# Shaping a nanobody against a DUF1830 domain

A tryptophan, with its broad indole ring, sits on one of the strands that form the binding site of this target, a DUF1830 domain-containing protein from Hyellaceae. The binder is a nanobody (VHH) that approaches the site through its CDR1 and CDR3 loops. Every structure and binding outcome here is computed, and none comes from measurement.

Target sequence: MSAAPPIPQATSAILCHYDNSTPTKQLVRLVNSDRSSWEKTLFPEQKISFPEIPEGRLEIYLERKGKRVLEKVVYCYALKASN

Starting nanobody: QVQLQESGGGLVQAGGSLRLSCAASGGFFSIFGMAWFRQAPGKAREFAAGINSDGSNTDYEDSVKGRFTISRDNAKNTMYLQMNSLKPEDTAVYYCAADVTIDNDIGTEPEDYPYWGKGTQVTVSS

Numbering is sequential along each chain and follows no antibody scheme. In the starting model, F28, I31 and F32 of CDR1 gather around target P51, with F28 and I31 also reaching target L15. In CDR3, V100 and P114 rest against target W38, D99 forms a salt bridge with target K40, and I102 lies among target K40, L42, Q46 and I48. Each candidate is made from, and compared with, the working design, meaning the best so far.

## The aromatic patch and the L15 surface

What V to Y at position 100 does to predicted binding is weaken it greatly. The CDR3 valine nestles against target W38 and F50, whereas the tyrosine candidate cannot be placed reliably on the target. A phenol ring is probably too large for the space beside these aromatic residues.

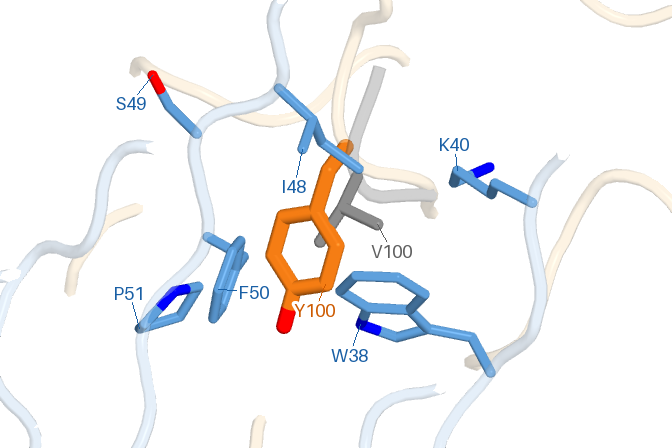
V to Y at position 100, with the old side chain gray, the new one orange, and target residues including W38 and F50 blue. Throughout, dashed lines are the polar contacts of just the one model drawn; the description keeps to bonds found in a majority of the models.

When F to Y at position 28 and D to V at position 103 are applied, contact with the target should weaken sharply. Binder F28 covers target A13, I14, L15 and P51, while binder D103 only grazes target Q46 and K47. No dependable binding mode remains. A hydroxyl may be unwelcome on that nonpolar surface, though either mutation could be responsible.

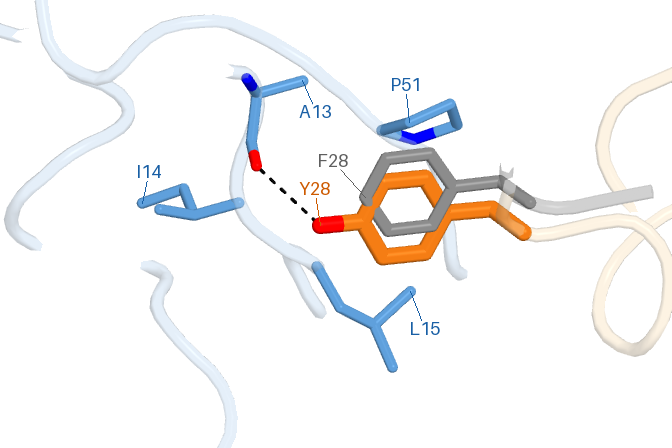
F to Y at position 28, beside target A13, I14, L15 and P51.

Here D to A at position 99 and V to A at position 100 are examined. Predicted binding is greatly diminished, and the binder's placement becomes uncertain. Alanine can neither pair with the charge of target K40 nor cover target W38 and F50 as valine does, so both losses plausibly matter.

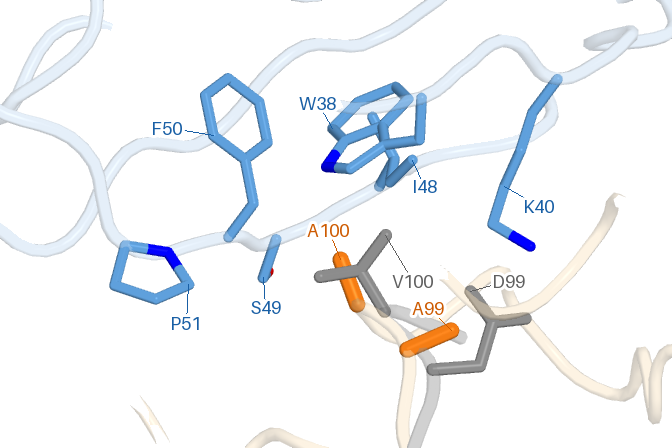
D to A at position 99 and V to A at position 100, near target W38, K40 and F50.

## CDR1 and the strand leading to P51

When F to G at position 32 and I to V at position 102 are modeled, the complex is destabilized. Glycine gives up the ring's contact with target P51, and the valine merely brushes target S49. The nanobody shifts, taking its I31 away from target L15, F50 and P51. Lost CDR1 packing is a likely cause, although the mutations are not separated.

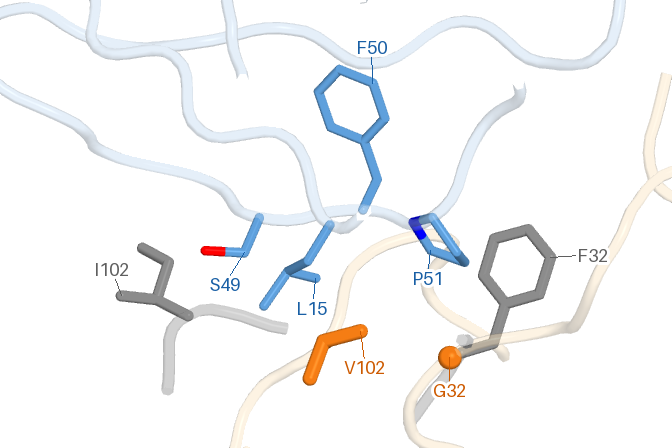
F to G at position 32 and I to V at position 102, near target S49 and P51, with the old binder laid onto the new pose.

The candidate with F to L at position 28 and I to T at position 102 shows essentially unchanged predicted binding. Leucine retains only target L15. As the binder repositions, its T102 lies against target I48 and S49, and backbone hydrogen bonds join binder T102 to target K47 and binder V100 to target S49. This strand-like pairing may offset the contacts CDR1 loses.

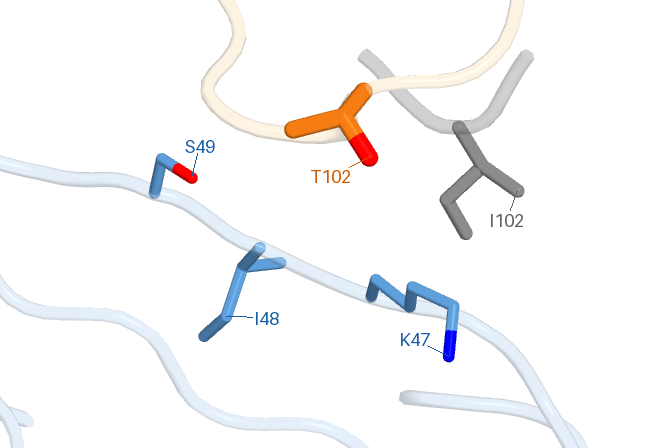
I to T at position 102, beside target K47, I48 and S49, with the old binder laid onto the new pose.

What I to V at position 31 does to predicted binding is leave it about as it is. Isoleucine touches target L15, F50 and P51, while the shorter valine scarcely reaches L15 and P51. Close packing from this CDR1 position appears dispensable.

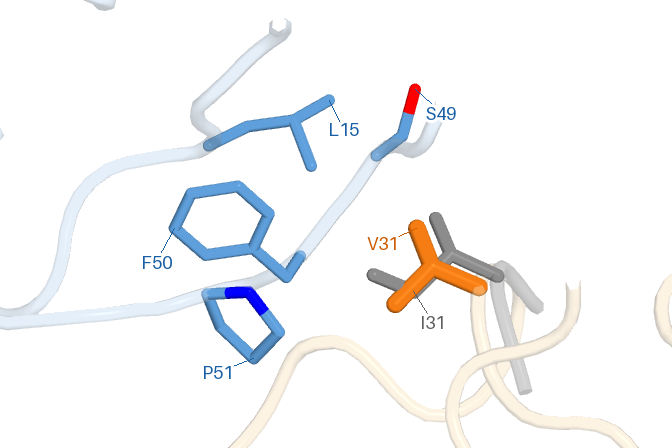
I to V at position 31, near target L15, F50 and P51.

When F to L at position 28 is applied alone, contact with the target should weaken severely. The ring that spans target A13, I14, L15 and P51 is gone, and no convincing complex emerges. The same leucine is tolerated alongside binder T102, which suggests that the threonine compensates for a real loss. The starting sequence remains the working design.

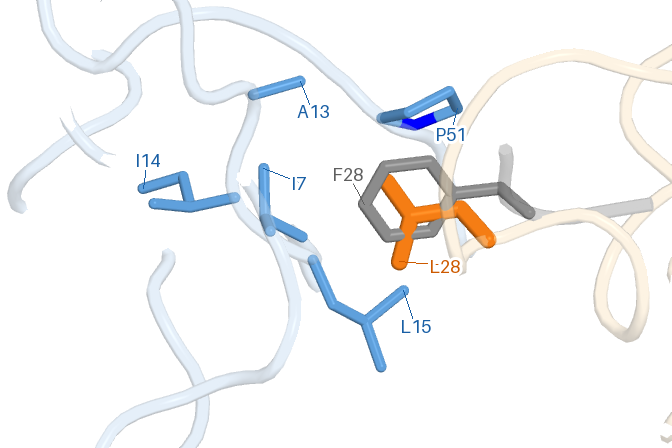
F to L at position 28, beside target A13, I14, L15 and P51.

## CDR3 along W38, K40 and K47

Here V to I at position 100 and Y to A at position 115 are examined. Predicted binding is diminished, with no well-defined arrangement of the partners. Isoleucine may crowd the valine's place against target W38 and F50, or the tyrosine's light touch on target S37 and W38 may matter more than it seems.

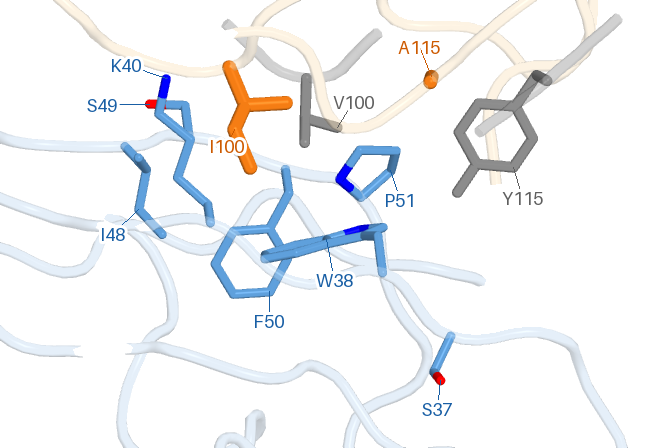
V to I at position 100 and Y to A at position 115, near target S37, W38 and F50.

When I to V at position 102 and D to Y at position 112 are modeled, the complex is greatly stabilized. Binder V102 leaves target K40, L42 and Q46 to lie along K47, I48 and S49. Backbone hydrogen bonds link it to target K47, and binder V100 to target S49, while framework V2 meets target P51. Binder Y112 keeps the aspartate's backbone hydrogen bond to target K40.

Valine, like threonine, is small and β-branched, which may favor strand pairing. Yet it yields no such pairing alongside binder G32, and neither mutation can be credited alone. This candidate becomes the working design.

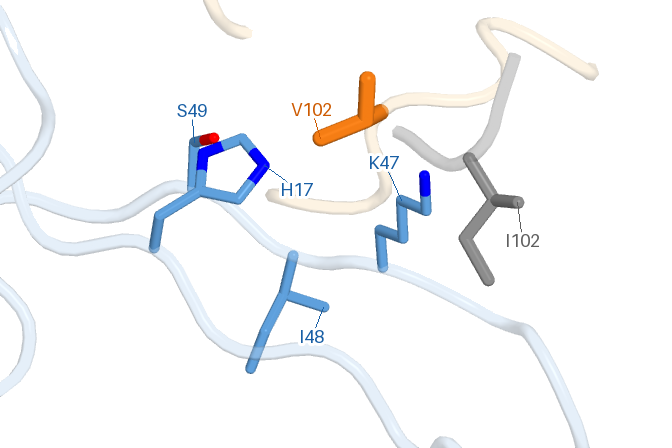
I to V at position 102, beside target K47, I48 and S49, with the old binder laid onto the new pose.

The candidate with T to E at position 101 and Y to A at position 112 shows poorer predicted binding. In the working design, both binder residues hydrogen-bond to target K40. Glutamate instead skims target K47 and I48, alanine hardly meets K40, and the backbone bonds to target K47 and S49 disappear. That loss of pairing may explain the decline.

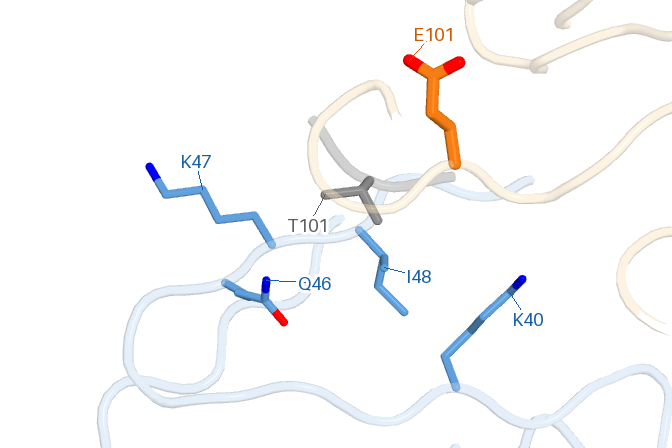
T to E at position 101, near target K40, K47 and I48.

## The L15 surface and the neighbors of K40

What F to I at position 28 does to predicted binding is weaken it. The working design's phenylalanine bridges target L15 and P51, but isoleucine reaches only L15. Hydrophobicity alone seems insufficient without the reach of a flat ring.

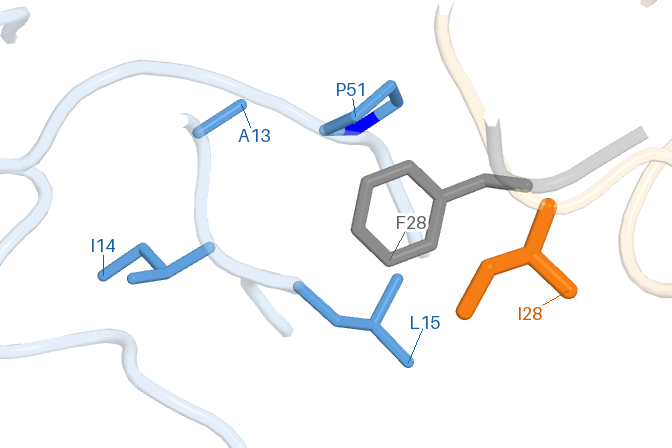
F to I at position 28, beside target L15 and P51.

When F to R at position 28 and D to I at position 99 are applied, contact with the target should weaken drastically. The model settles on no trustworthy placement. Arginine brings charge to nonpolar target L15 and P51, and isoleucine removes the salt bridge to target K40, so each is a plausible mismatch.

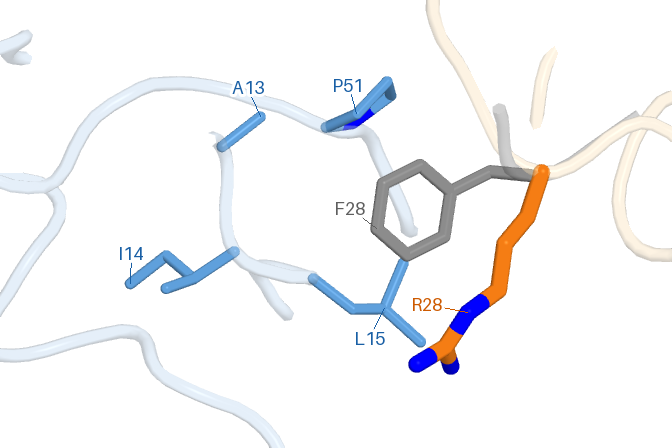
F to R at position 28, near target L15 and P51, with the candidate laid onto the earlier design's pose.

Here T to Y at position 101 and Y to D at position 115 are examined. Predicted binding is greatly diminished, leaving the new contacts unresolved. In the working design, T101 hydrogen-bonds to target K40, and Y115 both presses against target W38 and hydrogen-bonds to it. Trading that ring for a carboxylate may be costly, as may the added bulk at position 101.

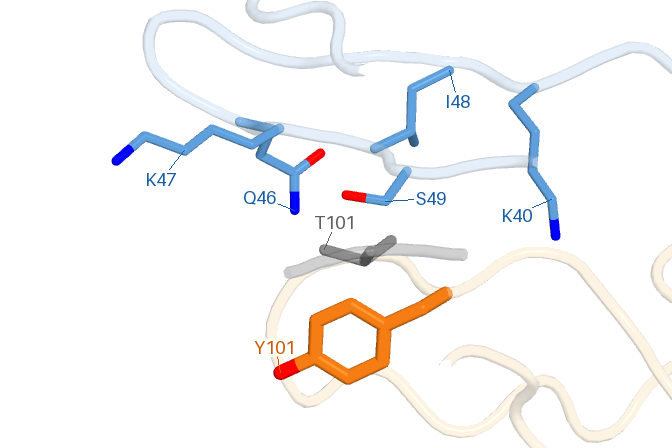
T to Y at position 101, near target K40, Q46 and I48.

When T to L at position 101 is modeled, the complex is stabilized. Leucine gives up the hydrogen bond to target K40 and only brushes target K47 and I48. Binder V100 switches its backbone bond from target S49 to K40, binder V102 also meets K40, and binder I31 replaces V2 on target P51. These exchanges do not clearly explain the gain. L101 joins the working design.

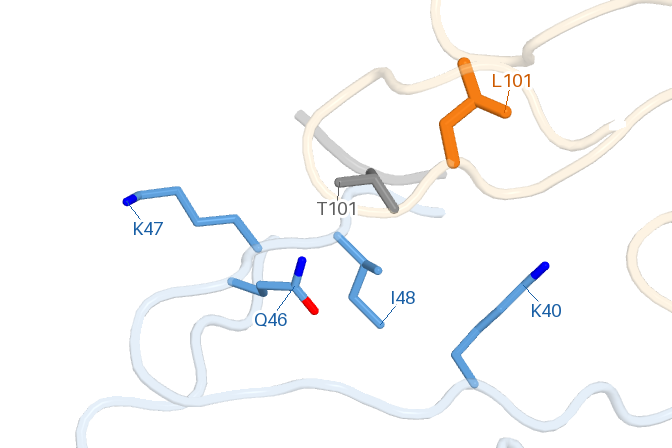
T to L at position 101, near target K40, K47 and I48.

## The flanks of the interface

The candidate with D to T at position 103 shows about the same predicted binding. Aspartate rests on target Q46 and hydrogen-bonds to the backbone of target K47, whereas threonine makes no lasting contact. Binder V100 regains its backbone bond with target S49, perhaps balancing the loss. The working design keeps D103.

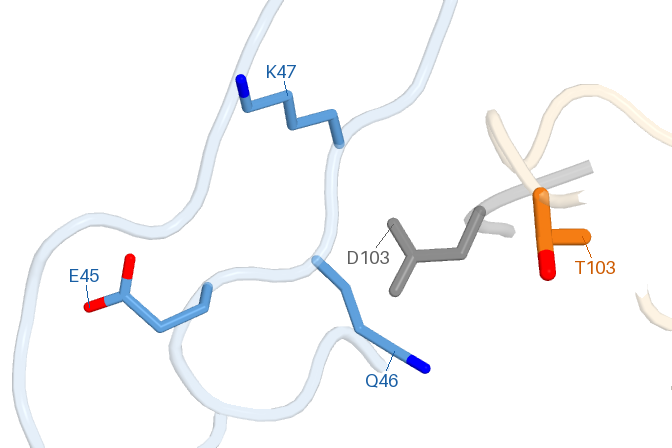
D to T at position 103, beside target E45, Q46 and K47.

What I to T at position 31 and P to V at position 114 do to predicted binding is strengthen it. Threonine keeps target L15 but releases F50 and P51, while valine adds target K40 to the proline's contact with W38. The nanobody shifts so that its L101 lies against target K40, its V2 returns to target P51, and its V100 pairs with target S49. A better-seated CDR3 may outweigh the reduced CDR1 contact, though the mutations' shares are unknown. Both enter the working design.

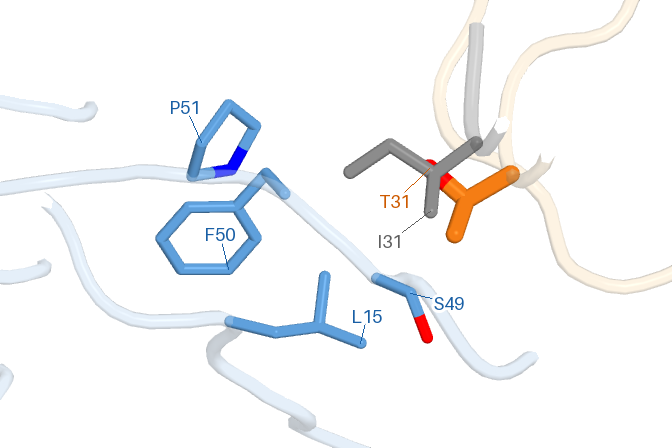
I to T at position 31, near target L15, F50 and P51.

When V to T at position 114 and Y to I at position 115 are applied, contact with the target should weaken greatly. Threonine preserves the valine's contacts with target W38 and K40, but isoleucine loses the tyrosine's hydrogen bond to W38 and most of its packing there. This points toward position 115, although added polarity at 114 could contribute.

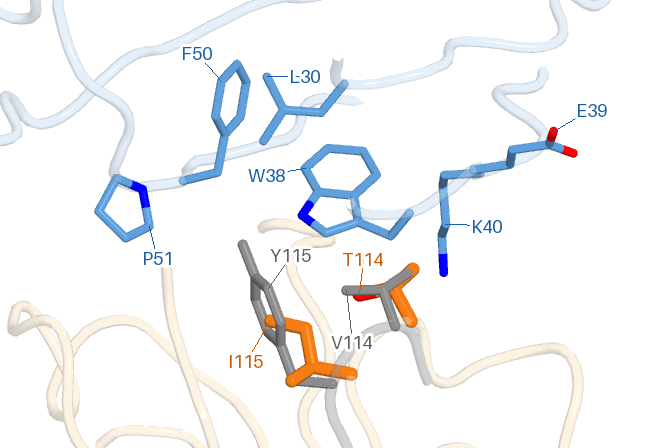
V to T at position 114 and Y to I at position 115, beside target W38 and K40.

## The interface as a whole

The best design carries I to T at position 31, T to L at position 101, I to V at position 102, D to Y at position 112 and P to V at position 114. It is predicted to bind far better than the starting nanobody, and its interface is modeled with confidence.

Final nanobody: QVQLQESGGGLVQAGGSLRLSCAASGGFFSTFGMAWFRQAPGKAREFAAGINSDGSNTDYEDSVKGRFTISRDNAKNTMYLQMNSLKPEDTAVYYCAADVLVDNDIGTEPEYYVYWGKGTQVTVSS

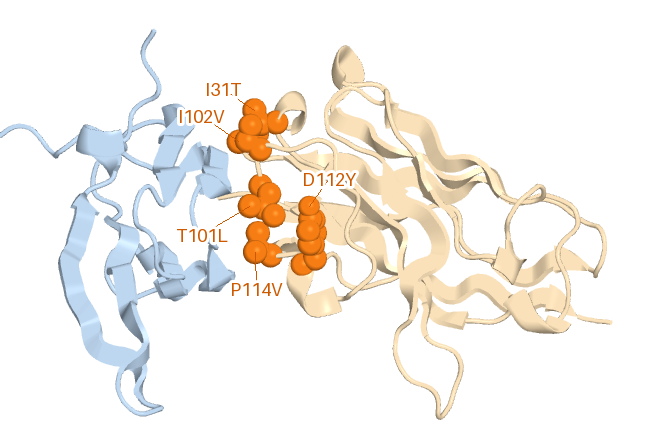
The whole final complex, with the target pale blue, the binder pale orange, and side chains that differ from the start as orange spheres.

The predictions favor a CDR3 that pairs its backbone with target K47 and S49, using compact, β-branched valines at binder positions 100 and 102 with leucine between them. Around target K40, they favor a salt bridge from binder D99, a backbone hydrogen bond from Y112 and nonpolar contact from V114, although none of these positions is changed on its own. Aromatic rings serve the flanks: binder F28 on target L15 and P51, and binder Y115 on target W38. Binder F32 adds cover over P51, while positions 31 and 103 tolerate some change.

The predictions disfavor a bulky ring at binder position 100 and an aliphatic substitute for F28. Candidates that remove binder F32, D99 or Y115, or make position 28 more polar, also fare worse, though always in the company of another mutation. As modeled, this target prefers small side chains along its strand, an acid at its lysine, and rings over the nonpolar surfaces beside them.